Antibody substitutions against a bacterial DUF1844 domain-containing protein

Target sequence: MEHNDRNDQLFQGLVFQYQQMTMMALGKISRPEGGIQSNLEEASLYIDLLAMIEEKTRGNLSGPLHRFITQTLQDLRLNFVDETQRARAAANGSPDESDAESGDTPQG

Starting heavy and light variable domains, each numbered sequentially: VH: EVQLQQSGAEVVRSGASVKLSCTASGFTISSSTIHWVKQRPEKGLEWIGWINNKGKTIYVPKFQGKATMTADTSSNTAYLQLSSLTSEDTAVYYCNAEKVLFFILLSYWGQGTLVTVSA VL: DIVMTQSQKFMSTSVGDRVSITCKASQNLYGMLAWYQQKPGQSPKLMIYSKLMRYTGVPDRFTGSGSGTDFTLTISNMQSEDLADYFCQQSKQHPWTFGAGTKLELK

Computed backbone of the complex, before any changes:
Amino acid sequence: MEHNDRNDQLFQGLVFQYQQMTMMALGKISRPEGGIQSNLEEASLYIDLLAMIEEKTRGNLSGPLHRFITQTLQDLRLNFVDETQRARAAANGSPDESDAESGDTPQG
Amino acid sequence: EVQLQQSGAEVVRSGASVKLSCTASGFTISSSTIHWVKQRPEKGLEWIGWINNKGKTIYVPKFQGKATMTADTSSNTAYLQLSSLTSEDTAVYYCNAEKVLFFILLSYWGQGTLVTVSA
Amino acid sequence: DIVMTQSQKFMSTSVGDRVSITCKASQNLYGMLAWYQQKPGQSPKLMIYSKLMRYTGVPDRFTGSGSGTDFTLTISNMQSEDLADYFCQQSKQHPWTFGAGTKLELK
Repeated sequence: MEHNDRNDQLFQGLVFQYQQMTMMALGKISRPEGGIQSNLEEASLYIDLLAMIEEKTRGNLSGPLHRFITQTLQDLRLNFVDETQRARAAANGSPDESDAESGDTPQG
Repeated sequence: EVQLQQSGAEVVRSGASVKLSCTASGFTISSSTIHWVKQRPEKGLEWIGWINNKGKTIYVPKFQGKATMTADTSSNTAYLQLSSLTSEDTAVYYCNAEKVLFFILLSYWGQGTLVTVSA
Repeated sequence: DIVMTQSQKFMSTSVGDRVSITCKASQNLYGMLAWYQQKPGQSPKLMIYSKLMRYTGVPDRFTGSGSGTDFTLTISNMQSEDLADYFCQQSKQHPWTFGAGTKLELK
């Protein structure tokens, strides 16, 4: 509770930083300069880095911090799949392929 | 010591223009994004816009044409010009400099400048 | 525009109390939320950014929490110097917008 509060804040900040970088790379939030720019390869890298951090810290986090990083990863992965489906639909460009293929289905 | 020093209070006539200044010491404005914020008595804070370290500006739509933000790196000073003043422009105007180092935010506020628009 | 709603304009409190100030956004902020303190005659002071991060020099009795659209600033062991206006602000998308504020007052 009072122990490692600074380190807990720094850990939360690190996790949130990767979440922000991923969401910017997914085009979900604005960059500080106000632009929207998607880069799925970059987003995938940030998710992989955060997943590595979760694995390497497993068993060494408080319950709330463990829940925070695992829930963050779950949300990022869902958003990544969503943006991958949108990019695939846009590349196909067909009106006949309306929204049937979009959704939370992983494409890996 | 890091500081943002804003220019003194202004009393100006309706229809005129005013130019407010915000001078940094202890850091360079070219390393930061400068935000301008309006606060009327008993009202909340209103974001006007920002000017970044490359000179790009973004304005909230209601302030487009009302406000003009510029920066002079040689004097380490940011400026806010307000045009065609009305009583609705009577407010305190703050400058705020922000910079992100990795995930740590650095945020500095000026002391505010009161602008009073007289009829 | 993202509307930031602070439903309580005033809160009465006493030194030593635990105080919770709430803020609701009209859409998901993805954690892009800050809390500011403002005392009469002073500029706003950043307290919490990125939902959870305490700004430099802010006492650990200040904590941020929340998810999606619902956010809370909590002050444990309220001190007299904490009497102020508190504003939430979103930075998820332009224009950045503020809540109307919550003023803490002594009982």

All structures and binding changes here come from computer predictions of each variant's interface, not from measurements.

1. Problem: What follows from heavy Ile58 to Phe together with light Tyr30 to His? Solution: Predicted affinity decreases. Tyr30 in CDR-L1 packs against target Met23 and Ile29 while its backbone hydrogen-bonds to Gln19; Ile58 has no lasting contact. The smaller, more polar histidine may cover that greasy patch poorly, but the candidate's placement is uncertain.

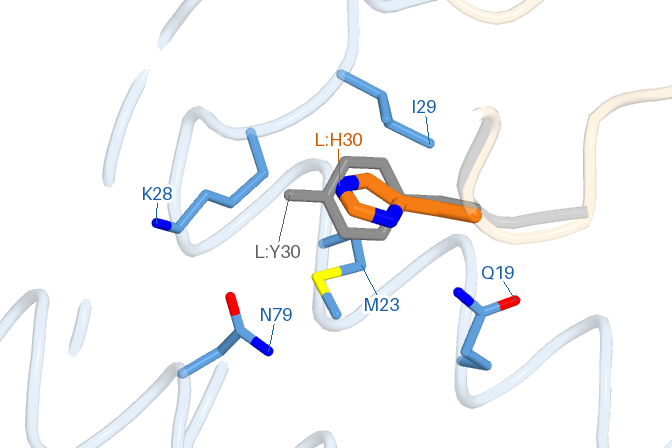
Light Tyr30 to His, overlaid on the earlier pose near target Met23 and Ile29, with the old side chain gray, the new orange and target residues blue. Throughout, dashed lines are the polar contacts of just the one model drawn; some don't hold up in repeat predictions, and the text doesn't count them.

2. Problem: How does the starting design respond to heavy Asn52 to Arg, light Tyr30 to Gln and light Lys92 to Tyr? Solution: The modelled interaction gets weaker. Both light residues originally rest on target Ile29, whereas Asn52 is unengaged. Disturbing two neighbors of Ile29 could be costly, though no reliable pose emerges to show it.

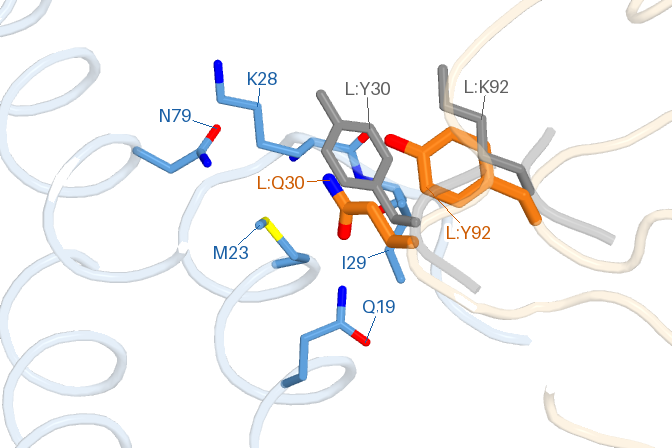
Light Tyr30 to Gln and Lys92 to Tyr, overlaid on the earlier pose near target Met23 and Ile29.

3. Problem: What about light Tyr30 to Phe with light Lys92 to Asp? Solution: The pair is computed to be unfavorable. Phenylalanine lacks tyrosine's hydroxyl, and aspartate shortens and reverses the charge of a side chain lying on target Ile29. With the binding geometry unresolved, either could be responsible.

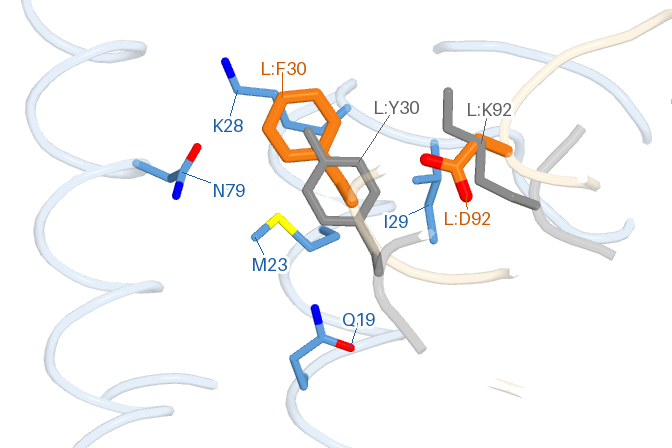
Light Tyr30 to Phe and Lys92 to Asp beside target Met23, Lys28 and Ile29.

4. Problem: How do light Tyr30 to Leu and light Gln93 to Ser fare? Solution: Predicted affinity falls. Gln93 has no steady contact, so suspicion rests on the ring removed from target Met23 and Ile29, although this candidate cannot be placed dependably.

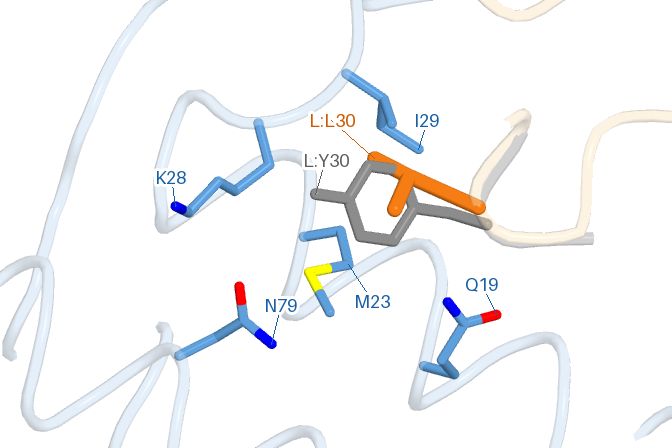
Light Tyr30 to Leu, overlaid on the earlier pose near target Met23 and Ile29.

5. Problem: What happens with heavy Ile58 to His and light Gly31 to Tyr? Solution: The modelled interaction weakens. Gly31 only grazes target Phe16, and a large ring may not fit there. The new pose is too doubtful to confirm crowding.

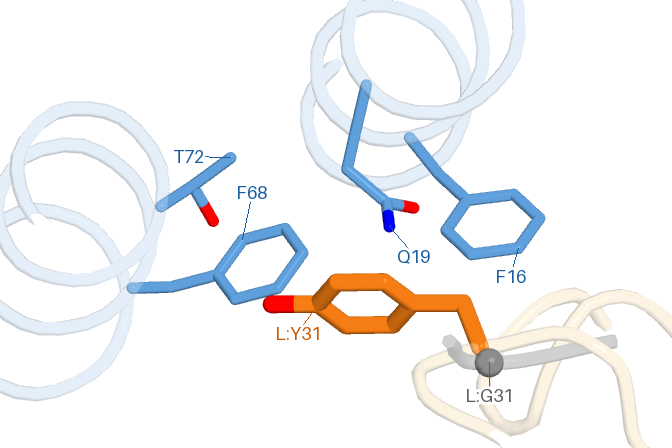
Light Gly31 to Tyr, overlaid on the earlier pose near target Phe16 and Gln19.

6. Problem: What does light Tyr30 to Trp do alone? Solution: It is computed to be unfavorable, and no trustworthy pose results. This isolated substitution suggests that the target's Met23 and Ile29 patch needs tyrosine's particular shape and polarity more than just an aromatic ring.

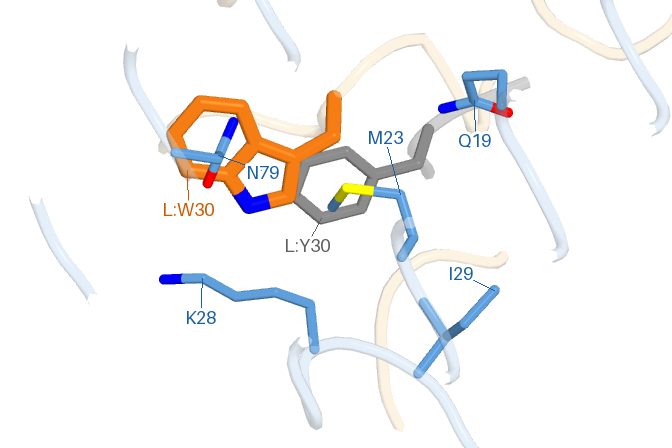
Light Tyr30 to Trp beside target Gln19, Met23 and Ile29.

7. Problem: What comes of heavy Asn53 to Ser, heavy Leu101 to Ile and light Met53 to Phe? Solution: Predicted affinity is essentially unchanged, so the starting sequence remains the working design. Neither heavy position engages the target. In CDR-L2, Phe53 keeps target Gly13 and trades Gln9 for Gln12 and Phe16.

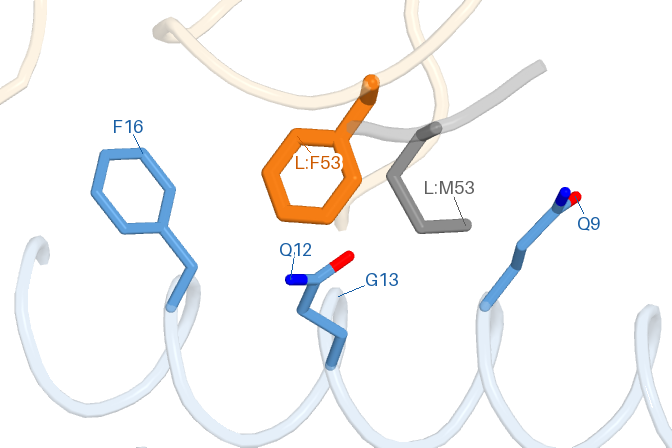
Light Met53 to Phe beside target Gln9, Gln12, Gly13 and Phe16.

8. Problem: What comes of heavy Trp50 to Met, heavy Val100 to Gln and light Met53 to Phe? Solution: Predicted affinity increases, making this the working design. Flexible Met50 reaches target Glu33, which tryptophan did not, Phe53 packs as in candidate 7, and position 100 stays unengaged. The pose shifts: heavy Phe102 and the Phe103 backbone gain contacts with target Gln17, and light Lys92 forms a backbone hydrogen bond with target Ser30. Heavy Phe103 leaves target Leu14, and light Leu52 leaves target Phe68. No single substitution can be credited.

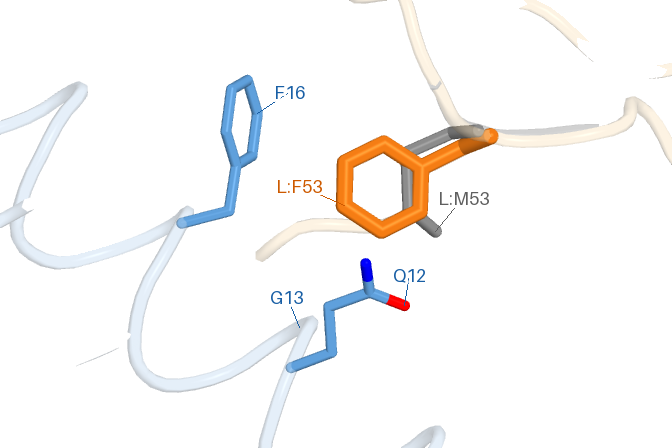
Light Met53 to Phe near target Gln12, Gly13 and Phe16, with the old binder overlaid on the new pose.

9. Problem: How do heavy Phe102 to Tyr and light Ser50 to Ala affect the working design? Solution: The modelled interaction gets weaker. Phe102 in CDR-H3 packs on target Leu14 and Gln17, but tyrosine only brushes Gln17, perhaps because its hydroxyl suits leucine poorly. Ala50 still meets target Phe16, while a shifted pose separates heavy Met50 from target Glu33.

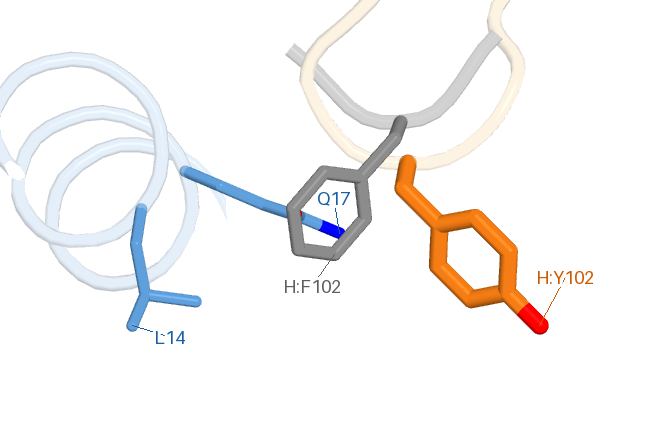
Heavy Phe102 to Tyr beside target Leu14 and Gln17.

10. Problem: Where do heavy Asn52 to Tyr and light Phe53 to Leu lead? Solution: Predicted affinity decreases. Tyr52 preserves a hydrogen bond to the target's Glu33 backbone and adds packing there, and heavy Phe103 regains target Leu14. However, Leu53 lets go of target Gln12 and Phe16, retaining only Gly13, so the missing ring may outweigh those gains.

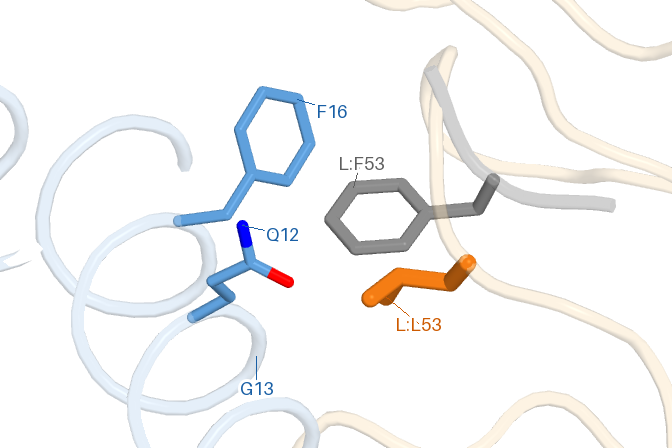
Light Phe53 to Leu beside target Gln12, Gly13 and Phe16.

11. Problem: What is the effect of heavy Phe103 to Trp with light Lys92 to Arg? Solution: The modelled interaction gets stronger, and both carry forward. The broader Trp103 ring extends packing from target Leu10 and Gly13 to Leu14 and Gln17, although heavy Phe102 loses those last two. Arg92 keeps target Ile29 and Ser30 and adds a hydrogen bond to the Lys28 backbone. Either substitution could contribute.

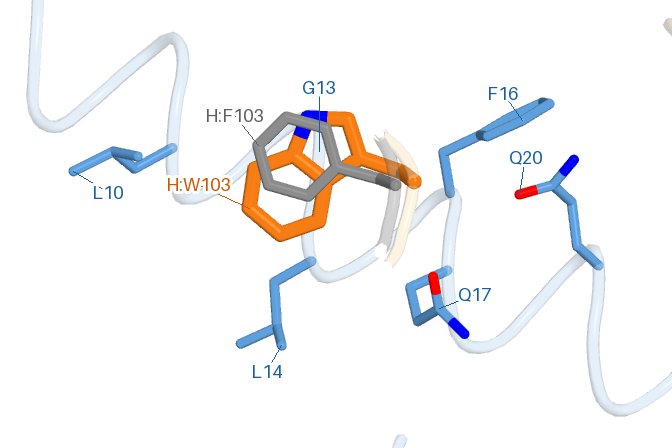
Heavy Phe103 to Trp beside target Leu10, Gly13, Leu14 and Gln17.

12. Problem: How does light Ser50 to Ile fare? Solution: Predicted affinity drops sharply. Isoleucine keeps target Phe16 and adds Gln20, and light Leu52 also reaches Phe16. These extra contacts do not explain the loss; branched bulk may fit badly, or serine's hydroxyl may matter.

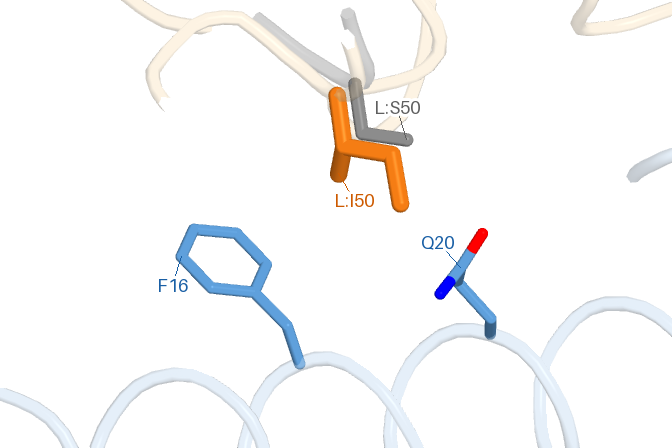
Light Ser50 to Ile beside target Phe16 and Gln20.

13. Problem: What follows from heavy Thr33 to Phe, heavy Trp103 to Arg and light Tyr30 to Ala? Solution: The set is computed to be highly unfavorable, with no credible pose. It removes the rings covering both the target's Leu10 to Gln17 helix face and Met23, Lys28 and Ile29, and adds bulk near Pro32. Any of these could hurt.

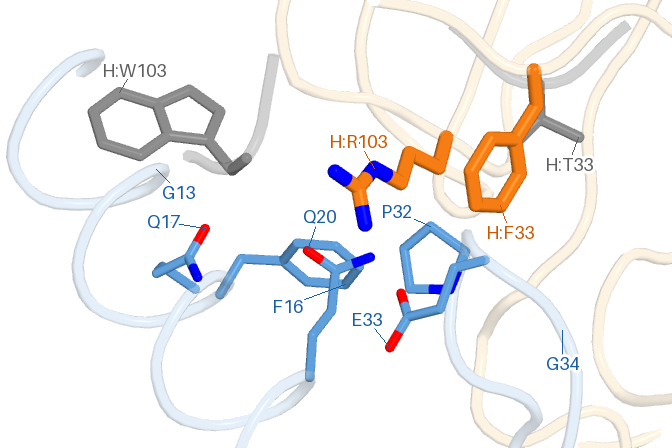
Heavy Trp103 to Arg and Thr33 to Phe, overlaid on the earlier pose near target Gly13, Gln17, Pro32 and Glu33.

14. Problem: What does heavy Trp103 to Tyr do alone? Solution: The modelled interaction weakens. Tyrosine retains target Gly13 and the backbone hydrogen bond to Gln17, but stops packing on Leu10, Leu14 and Gln17. The pose shifts, and light His94 gains a hydrogen bond to target Ser30. Tryptophan's wider nonpolar surface apparently suits this helix better.

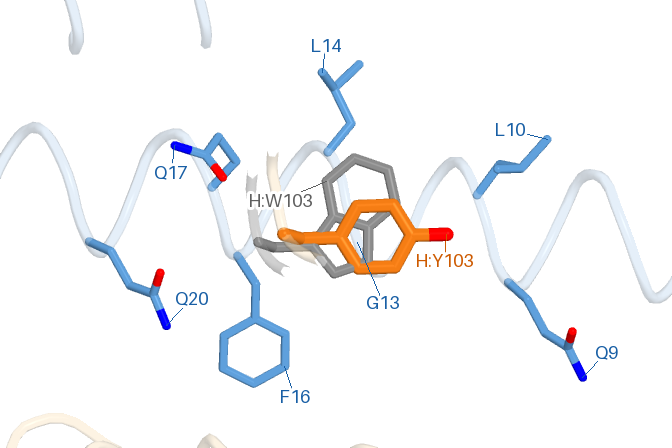
Heavy Trp103 to Tyr beside target Leu10, Gly13, Leu14 and Gln17.

15. Problem: What does light Gln93 to Leu do alone? Solution: Predicted affinity increases, and the working design adopts it. Gln93 skims target Ser30, and leucine only skims Lys28, Ser30 and Ile36. Neighboring light His94 now packs on Ser30 and hydrogen-bonds to it through its backbone, so the benefit may come from how CDR-L3 settles.

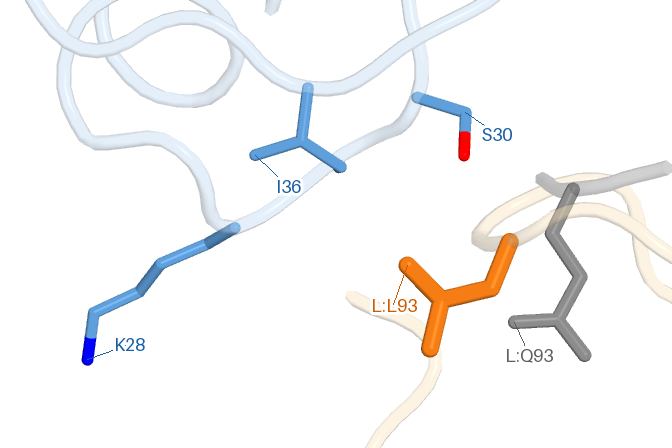
Light Gln93 to Leu beside target Lys28, Ser30 and Ile36.

16. Problem: What happens with heavy Met50 to Trp, heavy Gln100 to Glu and light Arg92 to Lys? Solution: The modelled interaction gets much weaker. Met50 packs on target Glu33 and Gly34, Arg92 bonds to the Lys28 backbone, and Gln100 lies just within reach of Gln20. Reverting the first two or charging the third could be harmful, but the uncertain pose leaves this open.

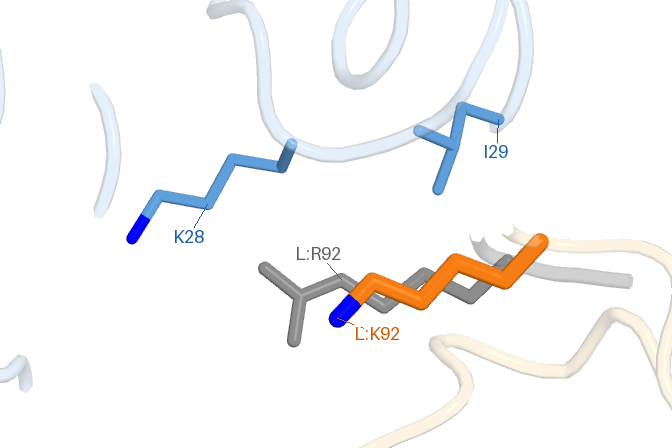
Light Arg92 to Lys beside target Lys28 and Ile29.

17. Problem: How do heavy Trp103 to Arg, light Met32 to His and light Lys51 to Met fare? Solution: Predicted affinity decreases greatly. Arg103 keeps target Leu14 and Gln17 but loses Leu10, Gly13 and the backbone hydrogen bond; a charged chain probably replaces a flat ring poorly. His32 preserves packing on target Gln20 and Ile29, and position 51 stays unengaged. Light Phe53 gains target Gly13, while light Tyr30 loses Lys28.

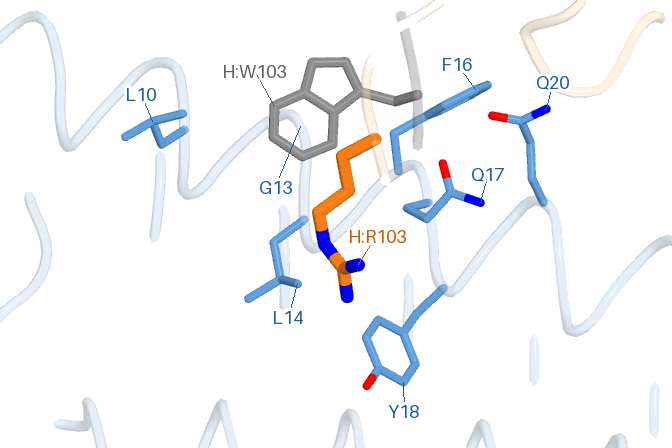
Heavy Trp103 to Arg beside target Leu10, Gly13, Leu14 and Gln17.

18. Problem: What is the effect of heavy Thr33 to Val? Solution: It is computed to be roughly neutral and is not kept. Valine has threonine's shape without the hydroxyl, so it loses a hydrogen bond to the target's Pro32 backbone and only grazes Pro32 and Glu33. That bond seems to contribute little.

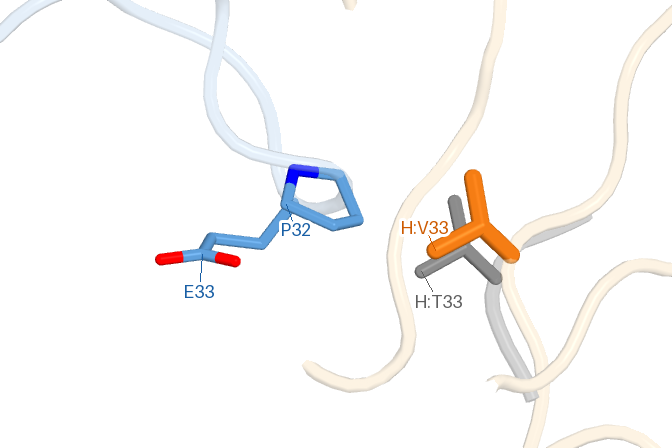
Heavy Thr33 to Val beside target Pro32 and Glu33.

Candidate 15 is the best overall, with a confidently modelled interface and predicted affinity far above the start. It carries heavy Trp50 to Met, Val100 to Gln and Phe103 to Trp, plus light Met53 to Phe, Lys92 to Arg and Gln93 to Leu.

Final sequence: VH: EVQLQQSGAEVVRSGASVKLSCTASGFTISSSTIHWVKQRPEKGLEWIGMINNKGKTIYVPKFQGKATMTADTSSNTAYLQLSSLTSEDTAVYYCNAEKQLFWILLSYWGQGTLVTVSA VL: DIVMTQSQKFMSTSVGDRVSITCKASQNLYGMLAWYQQKPGQSPKLMIYSKLFRYTGVPDRFTGSGSGTDFTLTISNMQSEDLADYFCQQSRLHPWTFGAGTKLELK

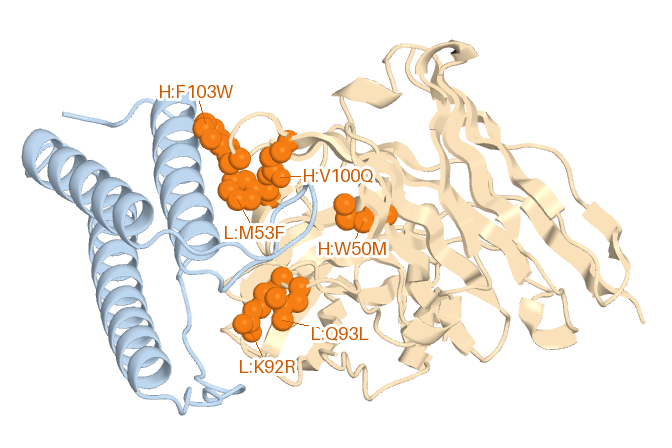
The final complex, with the target pale blue, the binder pale orange and side chains differing from the start as orange spheres.

On the target's helix, the predictions favor broad nonpolar rings: tryptophan at heavy 103 across Leu10, Gly13, Leu14 and Gln17 and, less certainly, phenylalanine at light 53 against Phe16. Small, polar serine suits light 50 beside that same target residue.

Around the target's Lys28 to Gly34 loop, they favor packing combined with hydrogen bonds to the backbone. Light Tyr30 and Met32 cover Ile29, light Arg92 bonds to Lys28 and Ser30, and light Leu93 appears to help His94 engage Ser30. Flexible heavy Met50 and polar heavy Asn52 meet Glu33, although the contributions of these two and of Arg92 are never isolated.

The predictions argue against replacing light Tyr30, putting branched bulk at light 50, and placing a smaller ring or a positive charge at heavy 103.